Scientist: The target is an ExbD/TolR family protein from Ferrovum: TGVASKMPKSSTTTALEPPKVLVNVDDEGDITVEGQKLTAEALTVRLKAQGDPDKVVVTIAGEKTTSLQSMMKVMDACRQAGIAQIGLAAHATEEAH

The starting design is a 77-residue minibinder: QSAAERFAREISEEFNADALVIPNDGSYIIRAGSEVRRLTDRGLRRMLRLMAAVLETGDPDFTLREFFAEIAAANRQ

Modelled complex:
């Protein structure tokens, strides 16, 4: 039967996927990573612990209504950690058509 | 496609969201609607002006929606 299942154990060690950190920011400016609420200073420390900042990718996800000020506070924390690539995402409302 | 362009596309698809990718080297890429684009000089200047204004004033009412819309409009010119 299927030869494609020759290695069913999925024992492939963590492939070299880039370390990705998702940072959530709510409308009140509260920062959460993996369900843990963090200050901006704690976020910087957490990101420095991720390893080579040139390889860490951070996505900062907020709502359309989240203030730019709040998002920039988080961006600043990421830049203080030396993160090379930062993405800002705003959840879209569904298009009306 | 650059790595930054791929990243912006992946963010938009994963979150069904507009995205702005800000690489540390100063190159900037925005997704507005369904297309990924590099910032033009106008788009970049608008982005930087908006960010600087918020840094100066601390305006809590200027949102991501307005930010992305302003940049996208400037970028289309």
């Amino acid at each position: 039967t299927g030869v494609a299942s020759k290695m069913p154990k999925s024992s492939t060690t963590t492939a070299l996927e880039p370390p990705k950190v998702l940072v959530n920011v709510d409308d009140e400016g509260d920062i959460t990573v993996e369900g843990q609420k963090l200050t901006a200073e704690a976020l910087t420390v957490r990101l420095k612990a991720q390893g080579d900042p040139d390889k860490v990718v951070v996505t900062i996800a907020g709502e359309k209504t989240t203030s730019l000020q709040s998002m920039m506070k988080v961006m600043d924390a990421c830049r203080q950690a030396g993160i090379a690539q930062i993405g800002l995402a705003a959840h879209a409302t569904e298009e009306a058509h | 496609q650059s790595a930054a362009e791929r990243f912006a596309r992946e963010i938009s698809e994963e979150f069904n969201a507009d995205a702005l990718v800000i690489p540390n080297d100063g190159s900037y890429i925005i997704r507005a609607g369904s297309e990924v684009r590099r910032l033009t000089d106008r788009g970049l200047r608008r982005m930087l002006r908006l960010m600087a204004a918020v840094l100066e004033t601390g305006d809590p009412d200027f949102t991501l929606r307005e930010f992305f819309a302003e940049i996208a409009a400037a970028n289309r010119q």

How does it sit?

Colleague: Every structure and outcome here is computed, and none is measured. The binder's first strand pairs with the target's strand at Ile86 and Leu88, while its first helix lies across the target's sheet. Its second and third helices meet the target's Leu68, Met71, Met72 and Met75, and backbone hydrogen bonds reach target Lys64, Thr66 and Leu68.

Scientist: What does I11M/D18N/L55R do?

Colleague: Predicted affinity rises, making this the running best. Binder Arg55 keeps leucine's contact with target Met72 and adds a salt bridge to Asp76. Binder Asn18 retains the backbone bond to target Ala90 and gains contact with Ala92. These gains may offset the sheet packing lost at binder positions 7 and 11.

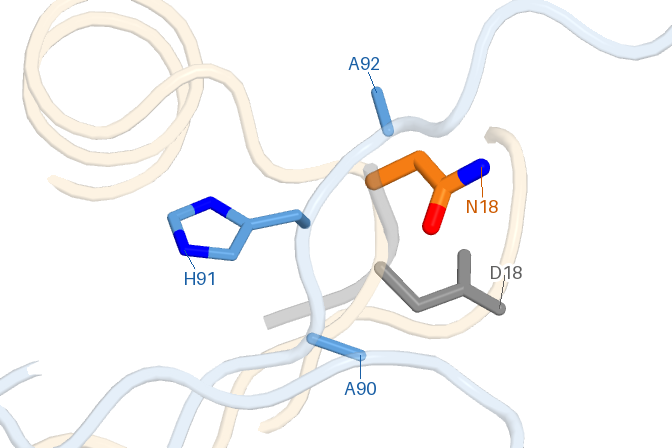
D18N near target Ala90, His91 and Ala92, with the old binder laid onto the new pose, the old side chain gray, the new orange and the target blue. These views use one predicted model apiece and draw its polar contacts as dashes; the text follows the consensus of the predictions, so the two can differ.

Scientist: And T63F/F67L on top of that?

Colleague: It is predicted to bind far worse, with no reliable placement. Binder Thr63 hydrogen-bonds to the backbone of target Lys64, which a phenylalanine side chain cannot do. Binder Phe67 covers target Leu68 and Leu88, and leucine may be too small to span them.

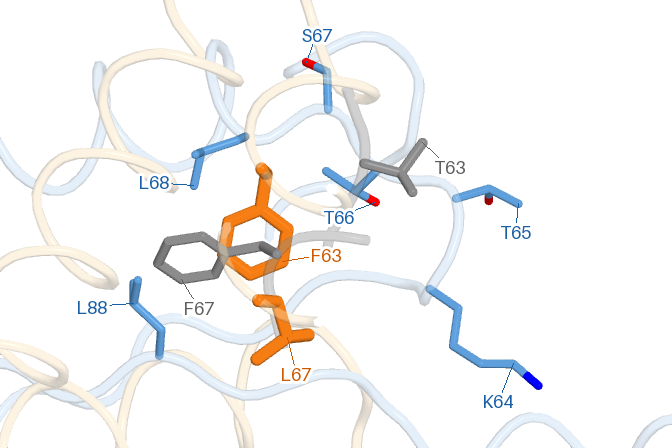
T63F/F67L laid onto the earlier pose, near target Lys64, Thr65, Leu68 and Leu88.

Scientist: What about R55Q/F68K?

Colleague: That is predicted to destabilize the complex greatly, leaving the pose uncertain. Glutamine cannot form the salt bridge to target Asp76, and lysine would bring a charge to where binder Phe68 meets the target's nonpolar Leu88, Ala89 and Ala90.

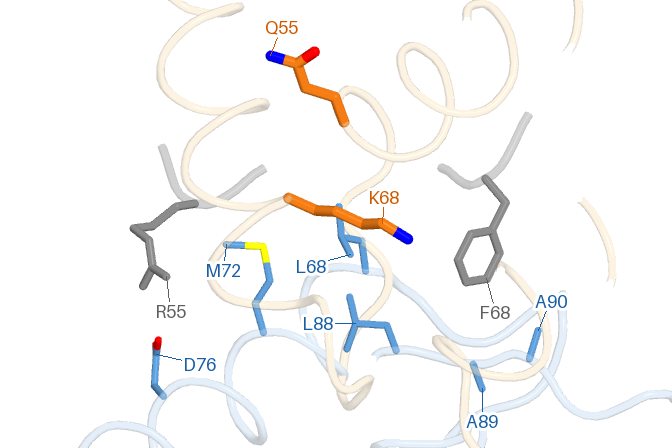
R55Q/F68K laid onto the earlier pose, near target Met72, Asp76, Leu88 and Ala90.

Scientist: How does L20Q/P60L fare?

Colleague: It underperforms badly in silico, and no dependable pose emerges. Binder Leu20 rests against target Ala89, a setting that may disfavor polar glutamine. Binder Pro60 only grazes the target, though its rigidity could shape the loop.

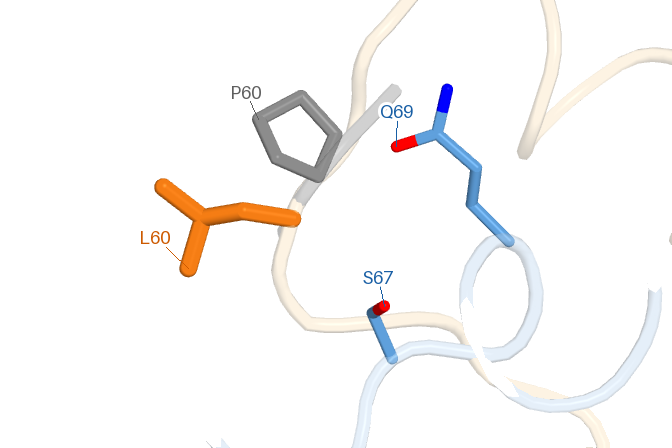
P60L laid onto the earlier pose, near target Ser67 and Gln69.

Scientist: And M51F/F68L?

Colleague: Predicted affinity falls. Binder Phe51 adds target Leu68 to methionine's contacts with Met72 and Met75. But leucine at binder position 68 only brushes target Ala90, and the pose shifts. The lost sheet packing may outweigh the gain on the helix.

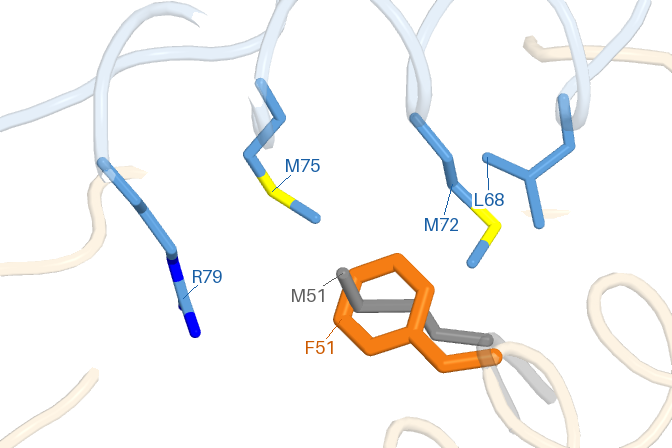
M51F near target Leu68, Met72 and Met75.

Scientist: What happens with N18F/T63L/L64M?

Colleague: The design is predicted to be strongly deleterious and has no trustworthy pose. It removes binder Thr63's hydroxyl and reshapes binder Leu64, which nestles among target Gly62, Lys64, Met71 and Ala90. Phenylalanine also adds bulk beside target Ala92. Any of these could contribute.

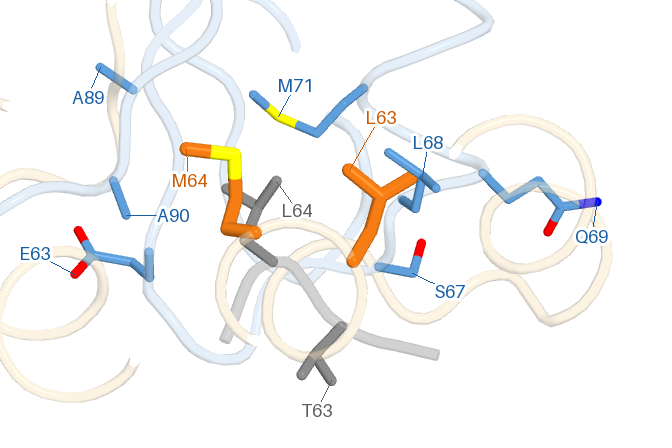
T63L/L64M laid onto the earlier pose, near target Glu63, Met71 and Ala90.

Scientist: What about F15Y/G58Q/F67I?

Colleague: Predicted binding is much worse, and the placement is unreliable. Tyrosine adds a hydroxyl where binder Phe15 meets target Leu22 and Thr59, and isoleucine removes the ring against target Leu68 and Leu88. Binder Gly58, whose backbone bonds to target Gln69, may also need its flexibility.

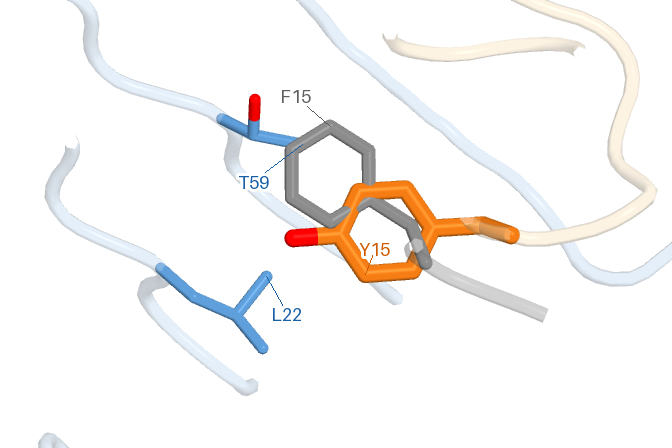
F15Y near target Leu22 and Thr59.

Scientist: And N18Y/F68H?

Colleague: It underperforms in silico. Binder Tyr18 touches target Lys64 but loses asparagine's backbone bond to Ala90. Binder His68 holds no lasting contact, suggesting that a smaller, polar ring suits the patch at target Leu88 poorly.

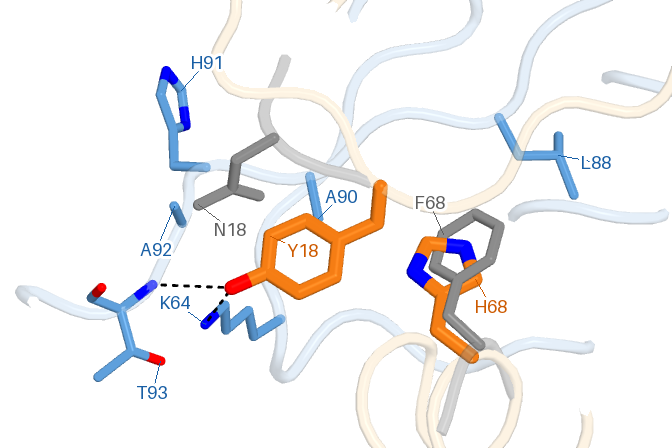
N18Y/F68H near target Lys64, Leu88 and Ala90, with the old binder laid onto the new pose.

Scientist: What comes of P23F/L50V/F62Q?

Colleague: Predicted affinity falls sharply, with no convincing pose. Glutamine replaces the binder's Phe62 ring against target Leu68, probably a poor match for that greasy side chain. Phenylalanine may also crowd target Gln85 and Ile86, where binder Pro23 sits. Binder Leu50 has little target contact to lose.

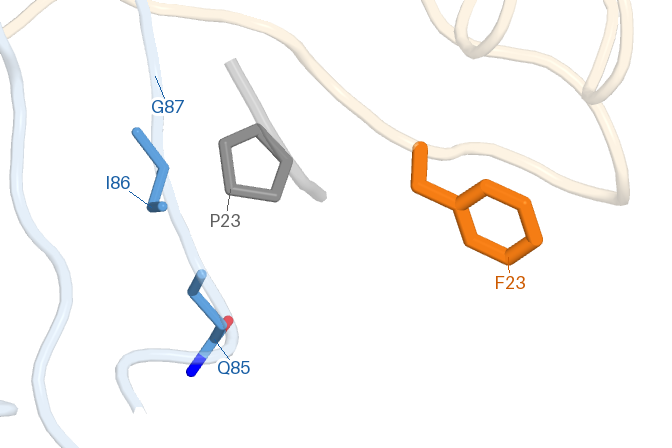
P23F laid onto the earlier pose, near target Gln85, Ile86 and Gly87.

Scientist: How about L20N/F68Y?

Colleague: This is predicted to bind far worse. The pose shifts, binder Asn20 loses leucine's packing on target Ala89, and binder Tyr68 keeps no stable contact. Both edits add polarity against a nonpolar stretch of strand, which may be the cause.

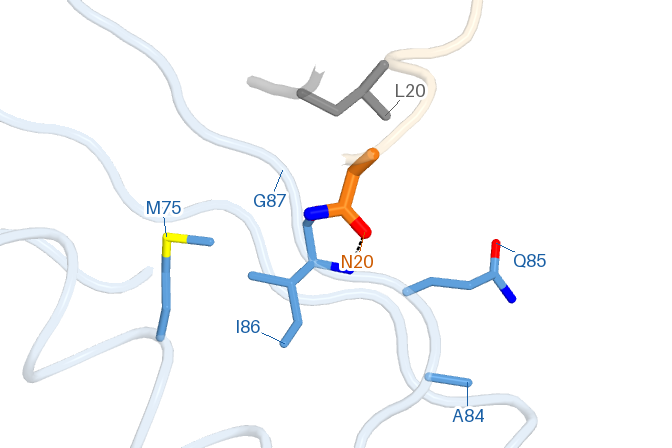
L20N near target Ile86 and Gly87, with the old binder laid onto the new pose.

Scientist: And V54S/F62V/L64P?

Colleague: A large destabilization is predicted, and the pose is unresolved. The binder's Val54 and Phe62 both cover target Leu68, and both shrink. Proline also lacks the amide hydrogen that binder Leu64 can donate in backbone bonding with the target's loop.

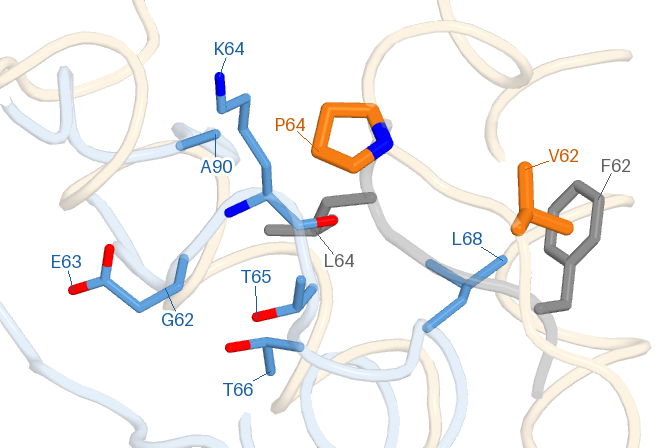
F62V/L64P laid onto the earlier pose, near target Lys64, Thr66 and Leu68.

Scientist: What does F7R/A17S/P23S/I30V give?

Colleague: It outperforms in silico and becomes the running best. Binder Phe7 has no lasting contact in the previous design, whereas Arg7 lies on target Val57 and hydrogen-bonds to Thr59, despite the like charge of Lys20 nearby. Binder Ser17 adds a bond to target Ala90's backbone. These polar contacts plausibly help. Binder Ser23 still touches target Gln85, and binder Val30 stays off the interface.

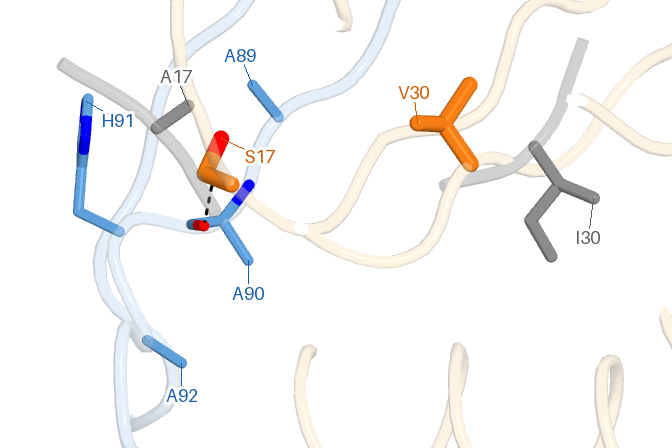
A17S/I30V, with target Ala89, Ala90, His91 and Ala92.

Scientist: And F15L/R55V/F67M from there?

Colleague: It is predicted to be neutral, so the running best stands. Binder Leu15 only skims the sheet, and binder Val55 loses the salt bridge, while binder Met67 reaches target Leu88 as well as Leu68. Gains may balance losses, but the bridge appears dispensable here.

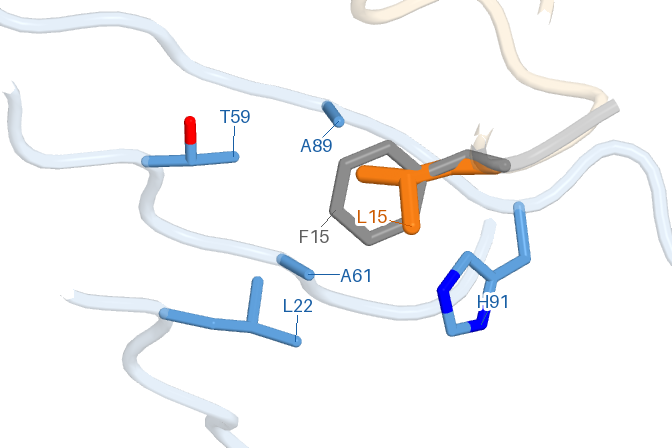
F15L near target Leu22, Thr59, Ala89 and His91.

Scientist: What about N18D/M51Q?

Colleague: The pair is predicted to be beneficial and is carried forward. Binder Asp18, restoring the starting residue, loses the backbone bond to target Ala90. Binder Gln51 keeps contact with target Met72 but not Met75. The contacts don't explain the gain.

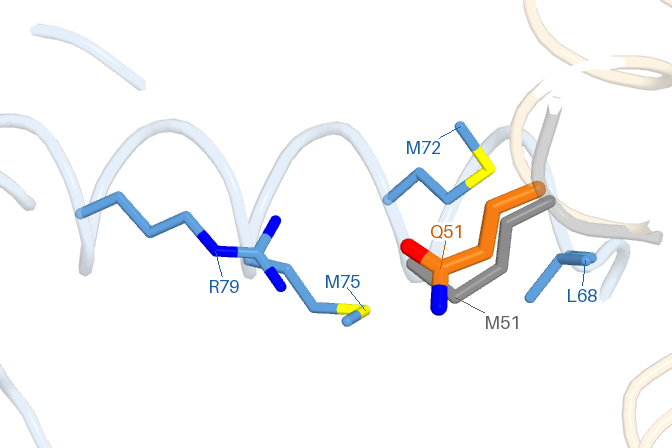
M51Q near target Met72, Met75 and Arg79.

Scientist: How does A4V/I22G/N24D fare?

Colleague: Predicted affinity drops steeply. Binder Gly22 loses isoleucine's backbone bond to target Ile86, perhaps because flexible glycine holds a strand poorly. Binder Val4 and Asp24 lose the faint contacts their predecessors make with target Gln85 and Ala84.

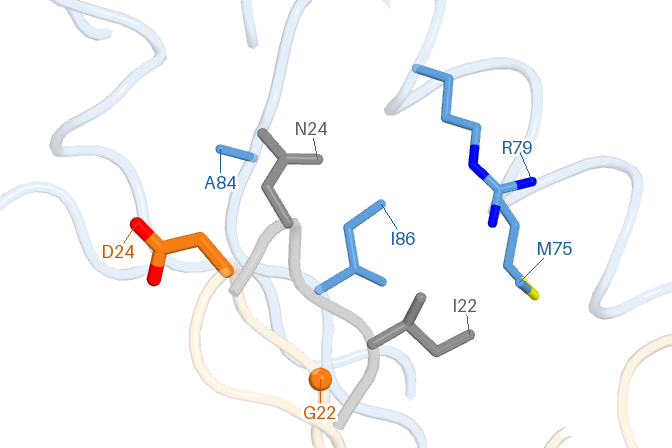
I22G/N24D near target Ala84 and Ile86.

Scientist: And R7V/R55M/T63A/F68L?

Colleague: It is predicted to be highly deleterious, with no credible pose. Valine cannot supply binder Arg7's hydrogen bonds to target Val58, Thr59 and Gln85. The Asp76 salt bridge goes too, while the binder side chains against target Thr65 and Leu88 shrink, so the cause could lie in several places.

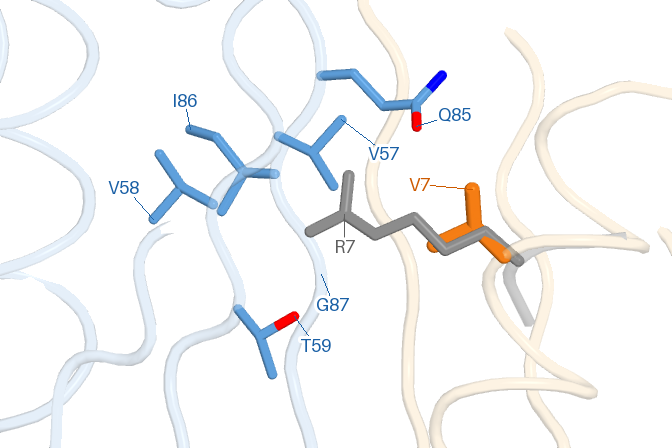
R7V laid onto the earlier pose, near target Val57, Val58, Thr59 and Gln85.

Scientist: What happens with R7Y/I22Y?

Colleague: It underperforms by a wide margin in silico. Binder Tyr7 keeps the hydrogen bond to target Thr59 but loses those to Val58 and Gln85. Binder Tyr22 retains strand pairing and adds packing on target Met75 and Leu88, yet binder Met11 and Phe15 lose sheet contacts. The rings may unsettle the first helix.

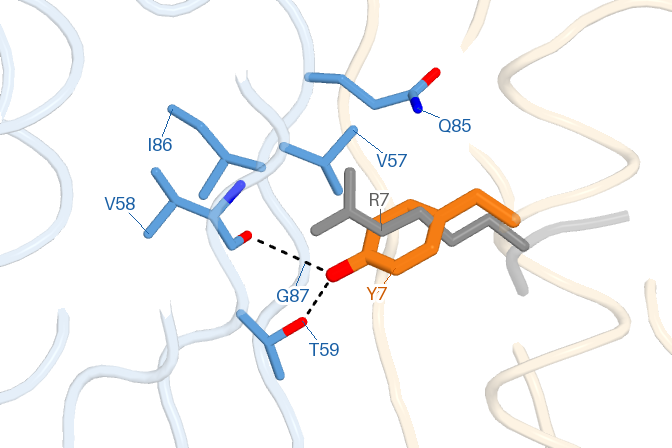
R7Y near target Val57, Val58, Thr59 and Gln85.

Scientist: And F15W/V54N/G58Y?

Colleague: It is predicted to bind much worse. Binder Trp15 still covers the sheet and binder Tyr58 meets target Gln69, but binder Asn54 loses valine's hold on target Leu68, Gln69 and Met72. That loss may matter, as may binder Arg7's parting from target Val57 and Thr59.

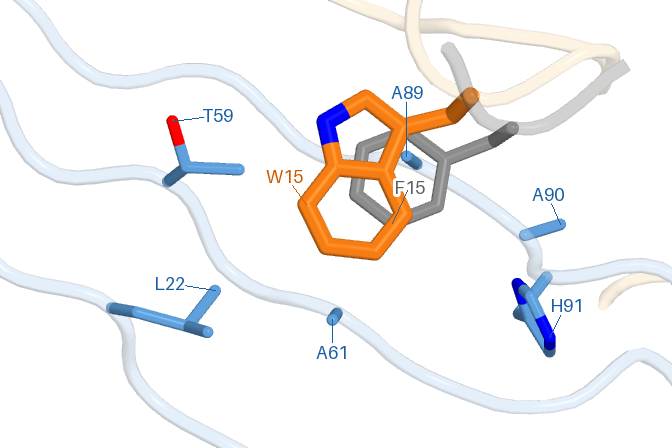
F15W near target Leu22, Thr59, Ala61 and Ala89.

Scientist: Which design is best overall?

Colleague: The one from N18D/M51Q, carrying F7R/I11M/A17S/P23S/I30V/M51Q/L55R relative to the start. It is predicted to bind far better than the starting design, with a confidently modelled interface.

Its sequence is: QSAAERRAREMSEEFNSDALVISNDGSYIVRAGSEVRRLTDRGLRRMLRLQAAVRETGDPDFTLREFFAEIAAANRQ

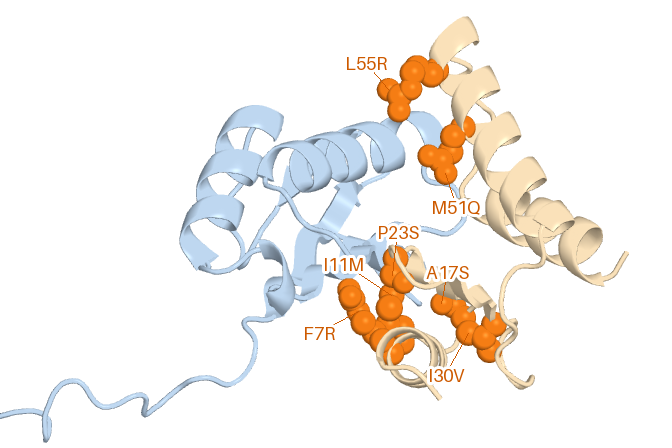
The whole final complex, with the target pale blue, the binder pale orange and side chains that differ from the start as orange spheres.

Scientist: So what does this target want from a binder?

Colleague: The predictions favor a binder strand paired with target Ile86 and Leu88 through Leu20 and Ile22, flanked by nonpolar packing. On the target's sheet, that means binder Met11, Phe15 and Phe68. Around the target's Leu68, Met71 and Met72, it means binder Val54, Phe62, Leu64 and Phe67, with binder Thr63 beside the target's loop.

At the edges, they favor polar side chains: binder Arg7 reaching target Thr59 and Gln85, and binder Ser17 bonding to target Ala90. Binder Arg55 pairs with target Asp76, though a design without it holds level.

They disfavor polar residues at binder positions 20, 54 and 62, glycine at 22, proline at 64, and every tested replacement of Thr63 or Phe68. Since the edits all come in groups, these preferences remain inferences.